The surface covered by the binder combines exposed phenylalanine side chains, polar loops and a short helix carrying both acidic and basic residues. It belongs to an AbrB/MazE/SpoVT family DNA-binding domain-containing protein from Salipaludibacillus agaradhaerens. All structures and binding outcomes here are computed, and none is measured.

Target sequence: MENAHHLTLINTHLTCTFSRHQTVRLPYELRKKLPFLQRESVSVIFGDNQHEIKIVRPGPESYHNEMSVNKNGTIRIPSEIKKFMSIKEGDVLSIFLFHNHEGLVLYRC

Starting binder, a 71-residue minibinder: HEEEIRALQRLRQRIFRPRFRVKRQEREAEAAAGPGGTLSPEYKRTVAELLAILMARLEAVQARIQELEAQ

Computed backbone of the complex, before any changes:
């Protein structure tokens, strides 16, 4: 019921790259349009499968998983997620948007 | 089974959240100690043991999820 938004994602046709500092930088085009990305922090949690990361508005299921959003849109990825997804420097992640605009999925092919 | 996978994902989050918090608290304590300051060896050992226990639990839950997804 509450998971219906996981079945409907909007392809933004934008990408980000996993850096050697274990960060991703979200494109300005997304950040300027999405109020939850204009906050000082977001929650970074596991996605629904081994190819996905969720970046969401902090809420009851994700509080304490907050990461700062730097002024240039840079967000650190928790090491547990990096390990479980086997993400390496230079990996390109496709960006999908929840239909309610309160979260993103980063998808690695 | 989808229902079992969802339950395991919830458990993963319940383990991931406190592990994340402990790591953050340790980093904040190290930053507050400043250059040349160190946290007590006993404190660091206790944190390392707790993080290892939580990581082992996370790995077990993750392995079970992957096993079910492969079916």

The binder's first helix runs across target F46 and the neighbouring loops, while its second helix lies against target K83 and F84. Each round mutates the incumbent, the best design so far, and is compared with it.

Round 1 changes the binder by L to H at position 58 and E to D at position 69, both in the second helix. L58 rests against target F84, while E69 only grazes target D48 and N49. The predicted outcome is a large decline in binding. The variant cannot be placed reliably on the target. A polar histidine may be a poor partner for the phenyl ring, although the mutations are not separated.

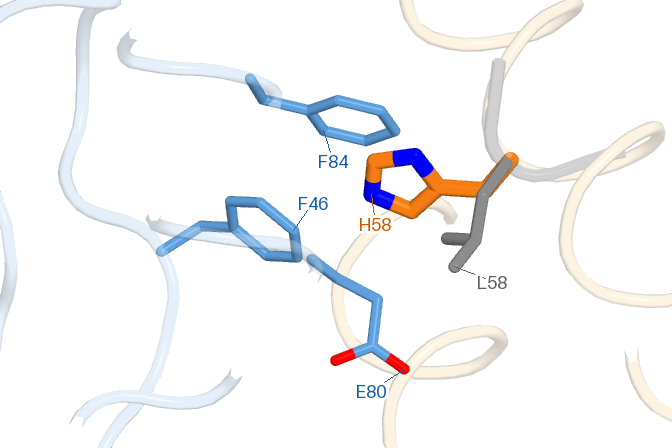
L to H at position 58 is laid onto the earlier design's pose near target F46, E80 and F84, with the old side chain gray, the new one orange and target residues blue. Throughout, dashed lines are the polar contacts of just the one model drawn; the text counts only contacts that most of the models share.

Round 2 introduces Q to N at position 13 and L to I at position 58. Q13, in the first helix, hydrogen-bonds to target N65 and the backbone of target E61; L58 contacts target F84. The modelled interaction is far weaker than the incumbent's, and no dependable binding arrangement emerges. Both mutations look conservative, but asparagine has less reach and isoleucine branches closer to the backbone, so either could spoil the fit.

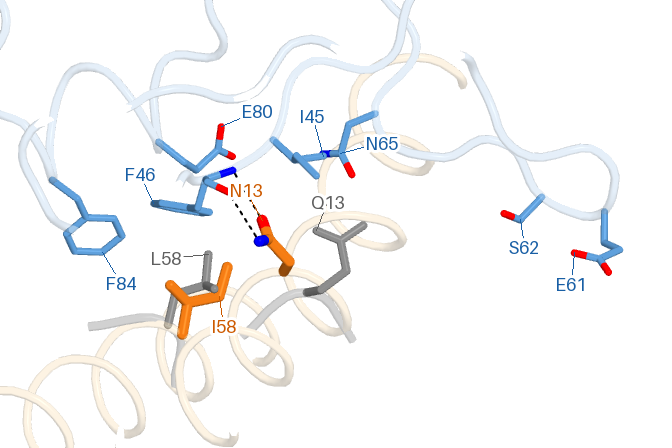
Q to N at position 13 and L to I at position 58 are shown with target residues including F46, E61, N65 and F84.

Round 3 tests R to E at position 6 and Q to D at position 66. Binder R6 brushes target H6, and binder Q66 hydrogen-bonds to target Q50. Engineered into the incumbent, the pair is predicted to loosen binding greatly. The binder's position becomes uncertain. Added negative charge may be unfavorable near the target loop bearing D48.

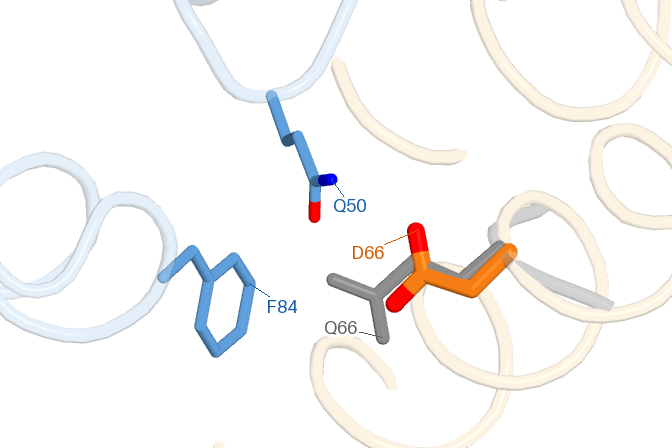
Q to D at position 66 is laid onto the earlier design's pose beside target Q50 and F84.

In round 4 the binder is changed by Q to Y at position 13 and E to D at position 69. Q13 bonds to target E61 and N65, while E69 lies at the fringe of target D48 and N49. What follows is a severe predicted impairment, without a trustworthy model of the complex. Tyrosine may be too bulky for the glutamine's site, but D69 is shared with round 1 and could contribute.

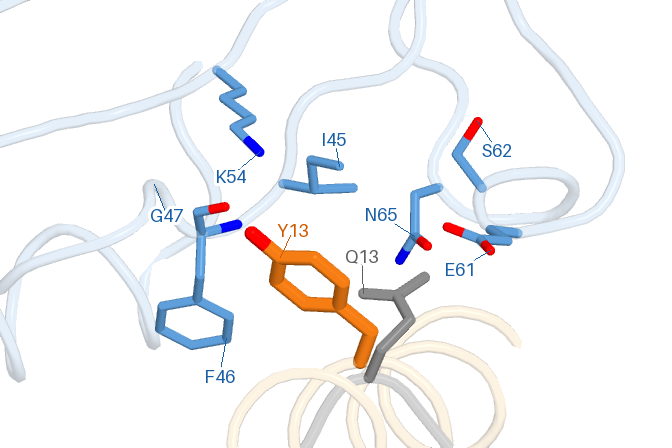
Q to Y at position 13 is laid onto the earlier design's pose among target residues including F46, K54, E61 and N65.

Round 5 makes Q to Y at position 9 and E to Y at position 59. Q9 hydrogen-bonds to the backbone of target D48; E59 forms a salt bridge with target K83 and touches target F84. With these mutations, the binder is expected to grip the target better. Y9 lies along target D48, N49 and Q50 and hydrogen-bonds to the Q50 backbone, while Y59 leans on target K83 and F84. Binder R12 and Q13 gain backbone bonds to the target, and binder Q66 loses its bond to target Q50. The broad rings plausibly bury enough surface to outweigh the lost salt bridge. This variant becomes the incumbent.

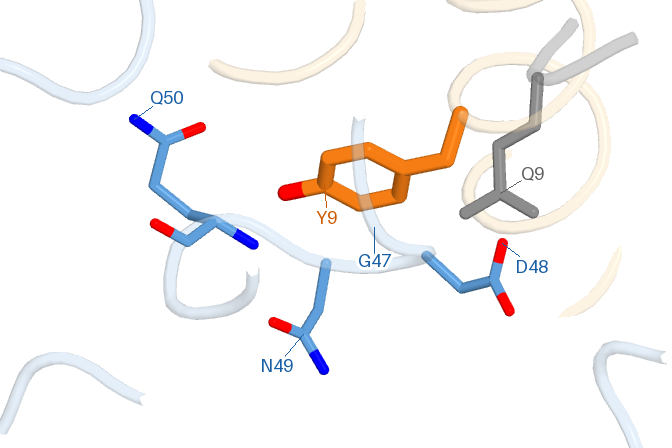
Q to Y at position 9 is shown with target G47, D48, N49 and Q50.

Round 6 brings R to I at position 12 and R to Y at position 19, both in the first helix. R12 lies against target F46 and bonds to the backbone of target G47 and N49; R19 forms a salt bridge with target E80. The modelled complex seems far more tightly bound. I12 contacts both target F46 and F84, and Y19 rests on target E80 and hydrogen-bonds to it. The binder also shifts: its Y9 reaches target F46, and its Q13 trades target E61 and N65 for bonds to target G47 and D48. A compact nonpolar side chain probably suits the phenylalanines better than arginine does, though neither mutation can take sole credit. Both are carried forward.

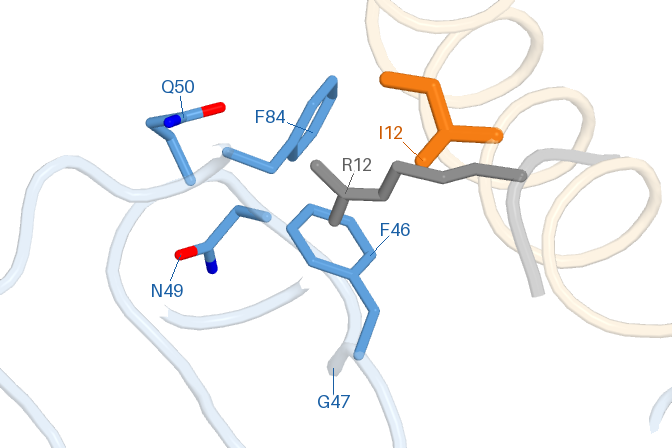
R to I at position 12 is shown with target F46, G47, N49, Q50 and F84.

Round 7 changes Q to L at position 62 and Q to R at position 66. Q62 now hydrogen-bonds to target Q50 and the backbone of target F84, whose side chain it also touches; Q66 has no persistent contact. The computed outcome is a large decline in binding. L62 still touches target F84 but cannot form those bonds, R66 finds no partner, and binder Y9 loses its bond to the target Q50 backbone. The missing hydrogen bonds are a likely cause.

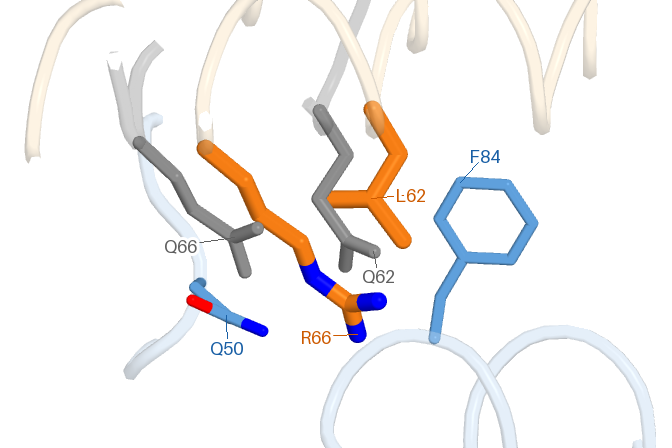
Q to L at position 62 and Q to R at position 66 are shown with target Q50 and F84.

Round 8 introduces P to I at position 18 and R to Q at position 64, where neither binder residue has a lasting target contact. Carrying these, the binder forms a stronger predicted interaction than the incumbent does. The new residues also stay off the interface; binder F16 gains contact with target E80 as binder K23 loses some. The contacts do not explain the gain, although removing a proline may steady the first helix. The variant becomes the incumbent.

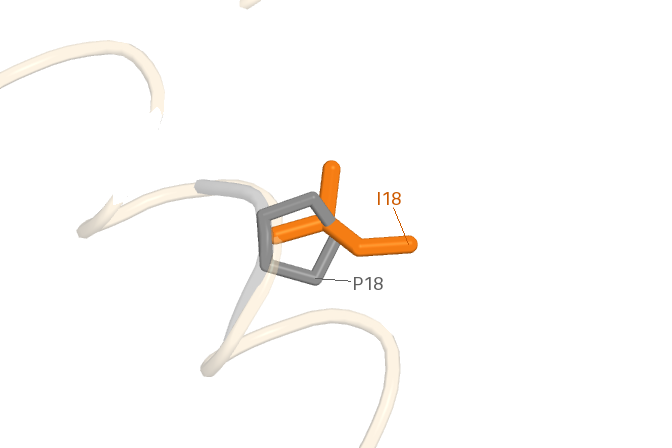
P to I at position 18 is shown, with no target residue close enough to be drawn.

Round 9 tests Y to L at position 9 and R to L at position 24. Y9 spans target F46, D48, N49 and Q50, while R24 lies against target Y63 and bonds to its backbone. The mutations are predicted to loosen binding sharply, and the binder finds no reliable placement. Leucine side chains cannot hydrogen-bond, so anchors at both ends of the first helix's contact surface are probably lost.

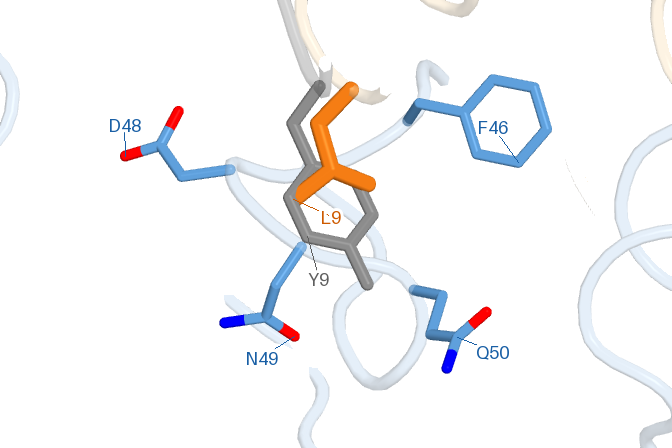
Y to L at position 9 is shown with target F46, D48, N49 and Q50.

In round 10 the binder is changed by R to A at position 6 and Y to S at position 9. R6 has no regular partner, whereas Y9 covers target F46 and the D48 to Q50 loop. Predicted binding is impaired. A6 stays clear of the target, and S9 only skims target F46, D48 and N49. Binder Q13 gains contact with target F46 and G47, but apparently too little to replace the ring.

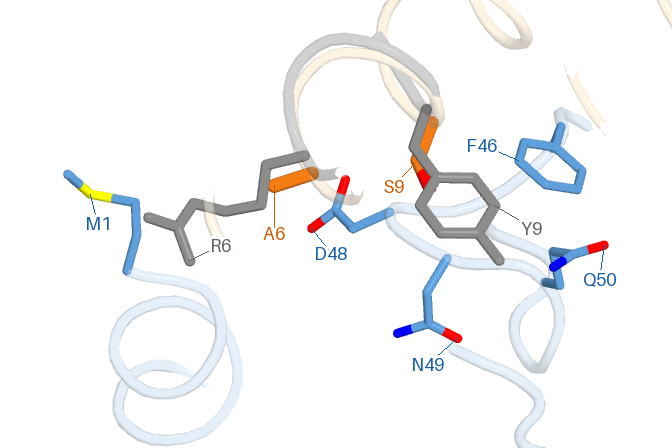
Y to S at position 9 and R to A at position 6 are shown with target M1, F46, D48, N49 and Q50.

Round 11 makes L to R at position 58 and Q to V at position 62. Both original residues touch target F84, and Q62 also bonds to its backbone and to target Q50. The binder is expected to grip the target far worse, and its position is unresolved. Placing a charge beside the phenyl ring while removing neighbouring hydrogen bonds plausibly disrupts this patch.

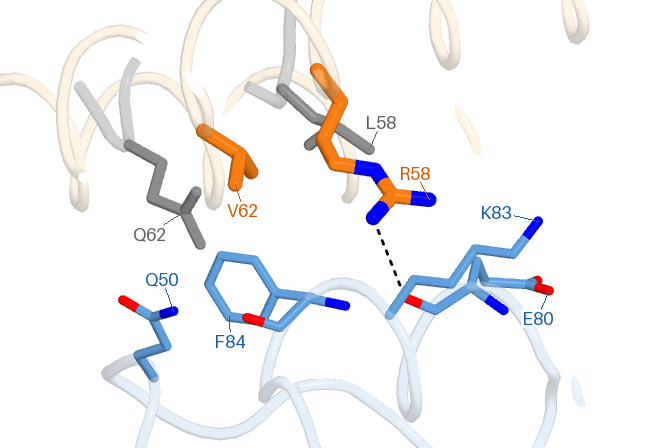
L to R at position 58 and Q to V at position 62 are shown with target Q50, E80, K83 and F84.

Round 12 pairs Q to Y at position 13 with L to V at position 58. Q13 now bonds to target D48 and the backbone of target F46 and G47; L58 meets target F84. The modelled complex seems much more loosely bound, with no credible docking geometry. Tyrosine is unlikely to reproduce the amide's bonds, and valine may fall short of the ring.

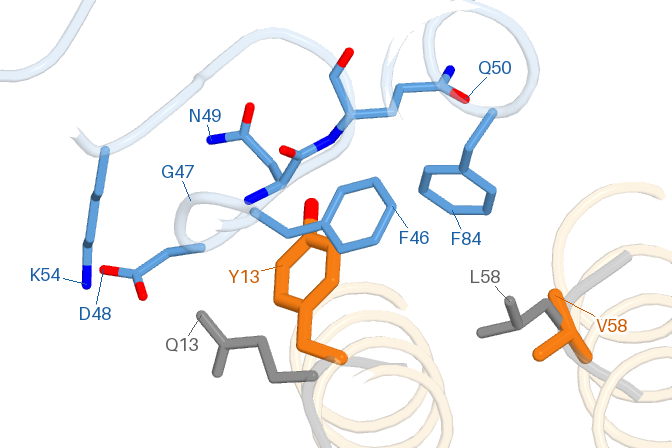
Q to Y at position 13 and L to V at position 58 are shown with target residues including F46, G47, D48 and F84.

Round 13 changes A to S at position 52 and Q to R at position 62. A52 is off the interface, while Q62 links target Q50 and F84. The predicted outcome is essentially no change, and the incumbent stays. S52 makes no steady contact. R62 loses target Q50 but keeps the contact with target F84 and the bond to its backbone, and binder R24 gains contact with target H64. Compared with round 7, this suggests that the backbone bond is the more important one at position 62.

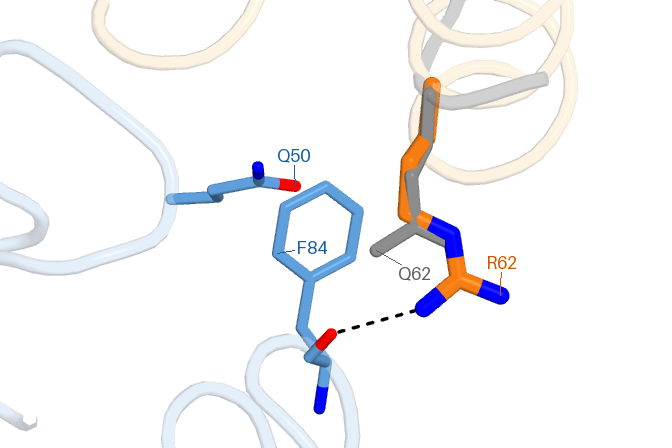
Q to R at position 62 is shown with target Q50 and F84.

Round 14 introduces Y to M at position 9 and F to S at position 16. Y9 covers target F46 and the adjoining loop, and F16 nestles among target F46, E80, I81 and F84. The computed interaction is far weaker than the incumbent's, and the complex cannot be modelled with confidence. Serine would probably leave a hollow in the nonpolar patch, while methionine lacks tyrosine's flat face and hydroxyl.

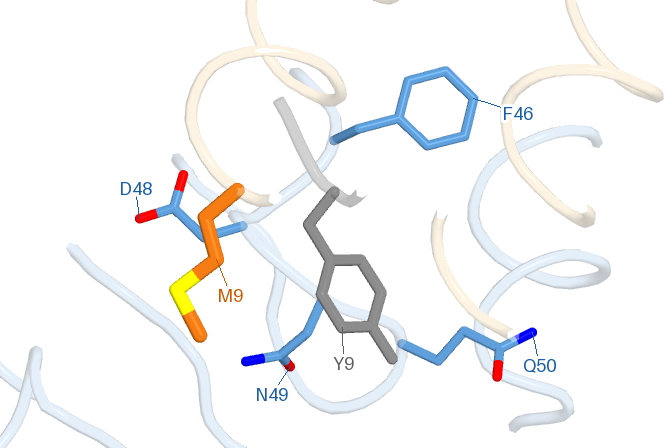
Y to M at position 9 is shown with target F46, D48, N49 and Q50.

Round 15 tests F to L at position 16 and Q to N at position 62. F16 fills the patch around target F46 and I81, and Q62 bonds to target Q50 and F84. The pair is predicted to loosen binding greatly, leaving no well-defined arrangement. Each replacement keeps the general chemistry but is smaller, suggesting that reach or volume matters at one or both sites.

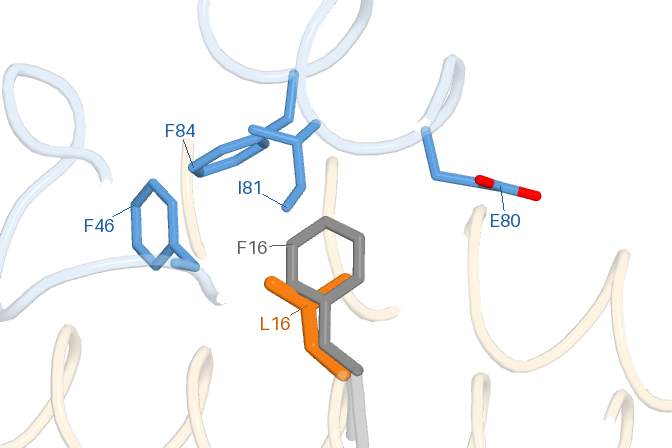
F to L at position 16 is shown with target F46, E80, I81 and F84.

In round 16 the binder is changed by Y to S at position 9 and L to F at position 58. Y9 lies on the target's D48 to Q50 loop, and L58 on target F84. A severe impairment of predicted binding follows, and the binder has no convincing placement. Since S9 accompanies a milder loss in round 10, the larger F58 probably adds a problem of its own, perhaps crowding.

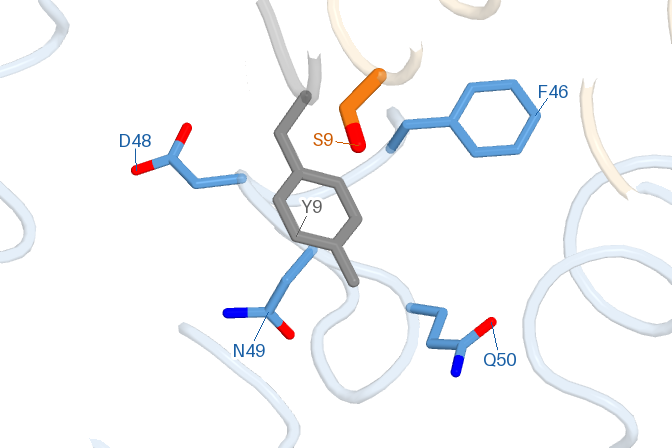
Y to S at position 9 is shown with target F46, D48, N49 and Q50.

Round 17 makes Y to E at position 59, restoring the starting residue, and Q to F at position 62. Both Y59 and Q62 touch target F84, and Q62 bonds to its backbone and to target Q50. The binder is expected to grip the target worse. E59 recovers the salt bridge with target K83, and F62 contacts target F46, Q50 and F84 without hydrogen bonds. Binder I12 loses target F84, and the bond from binder Y9 moves from the backbone of target Q50 to its side chain. The new contacts apparently fail to repay these losses.

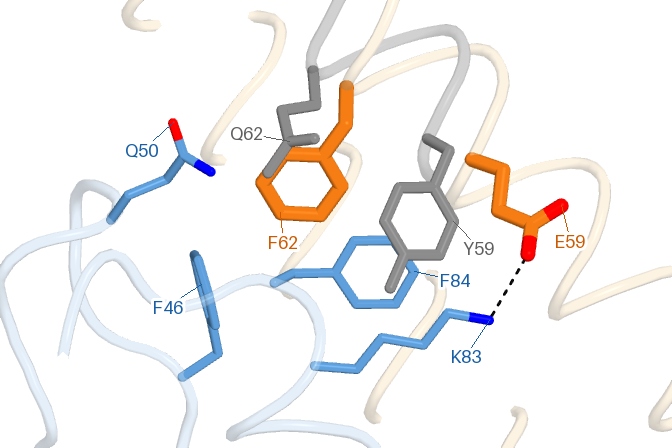
Q to F at position 62 and Y to E at position 59 are shown with target F46, Q50, K83 and F84.

The best design overall is that of round 8, which differs from the start by Y9, I12, I18, Y19, Y59 and Q64. Its interface is modelled with confidence, and its predicted binding is far better than the starting binder's.

Final binder sequence: HEEEIRALYRLIQRIFRIYFRVKRQEREAEAAAGPGGTLSPEYKRTVAELLAILMARLYAVQAQIQELEAQ

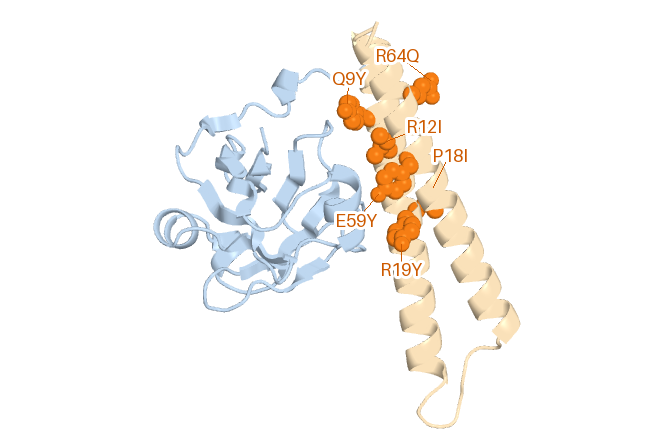
The whole final complex is shown with the target pale blue, the binder pale orange and side chains that differ from the start as orange spheres.

The predictions favor a closely fitted nonpolar center over target F46, I81 and F84, supplied by binder I12, F16, L58 and Y59, with binder F20 extending it toward target P78. Around this center they favor tyrosine at position 9 along the target's D48 to Q50 loop, glutamine at 13 for target D48 and the nearby backbone, and a long hydrogen-bond donor, glutamine or arginine, at 62 for the target F84 backbone. Binder Y19 and K23 engage target E80, binder R24 holds target Y63, and the first helix appears better without its proline.

Because every round pairs mutations, individual preferences remain inferences. The predictions argue against shrinking binder positions 9 or 16, replacing Q13 or L58 even with close relatives, and putting short or nonpolar side chains at 62. They also give no reason to preserve a salt bridge at 19 or 59, where the best design has tyrosines lying against the target.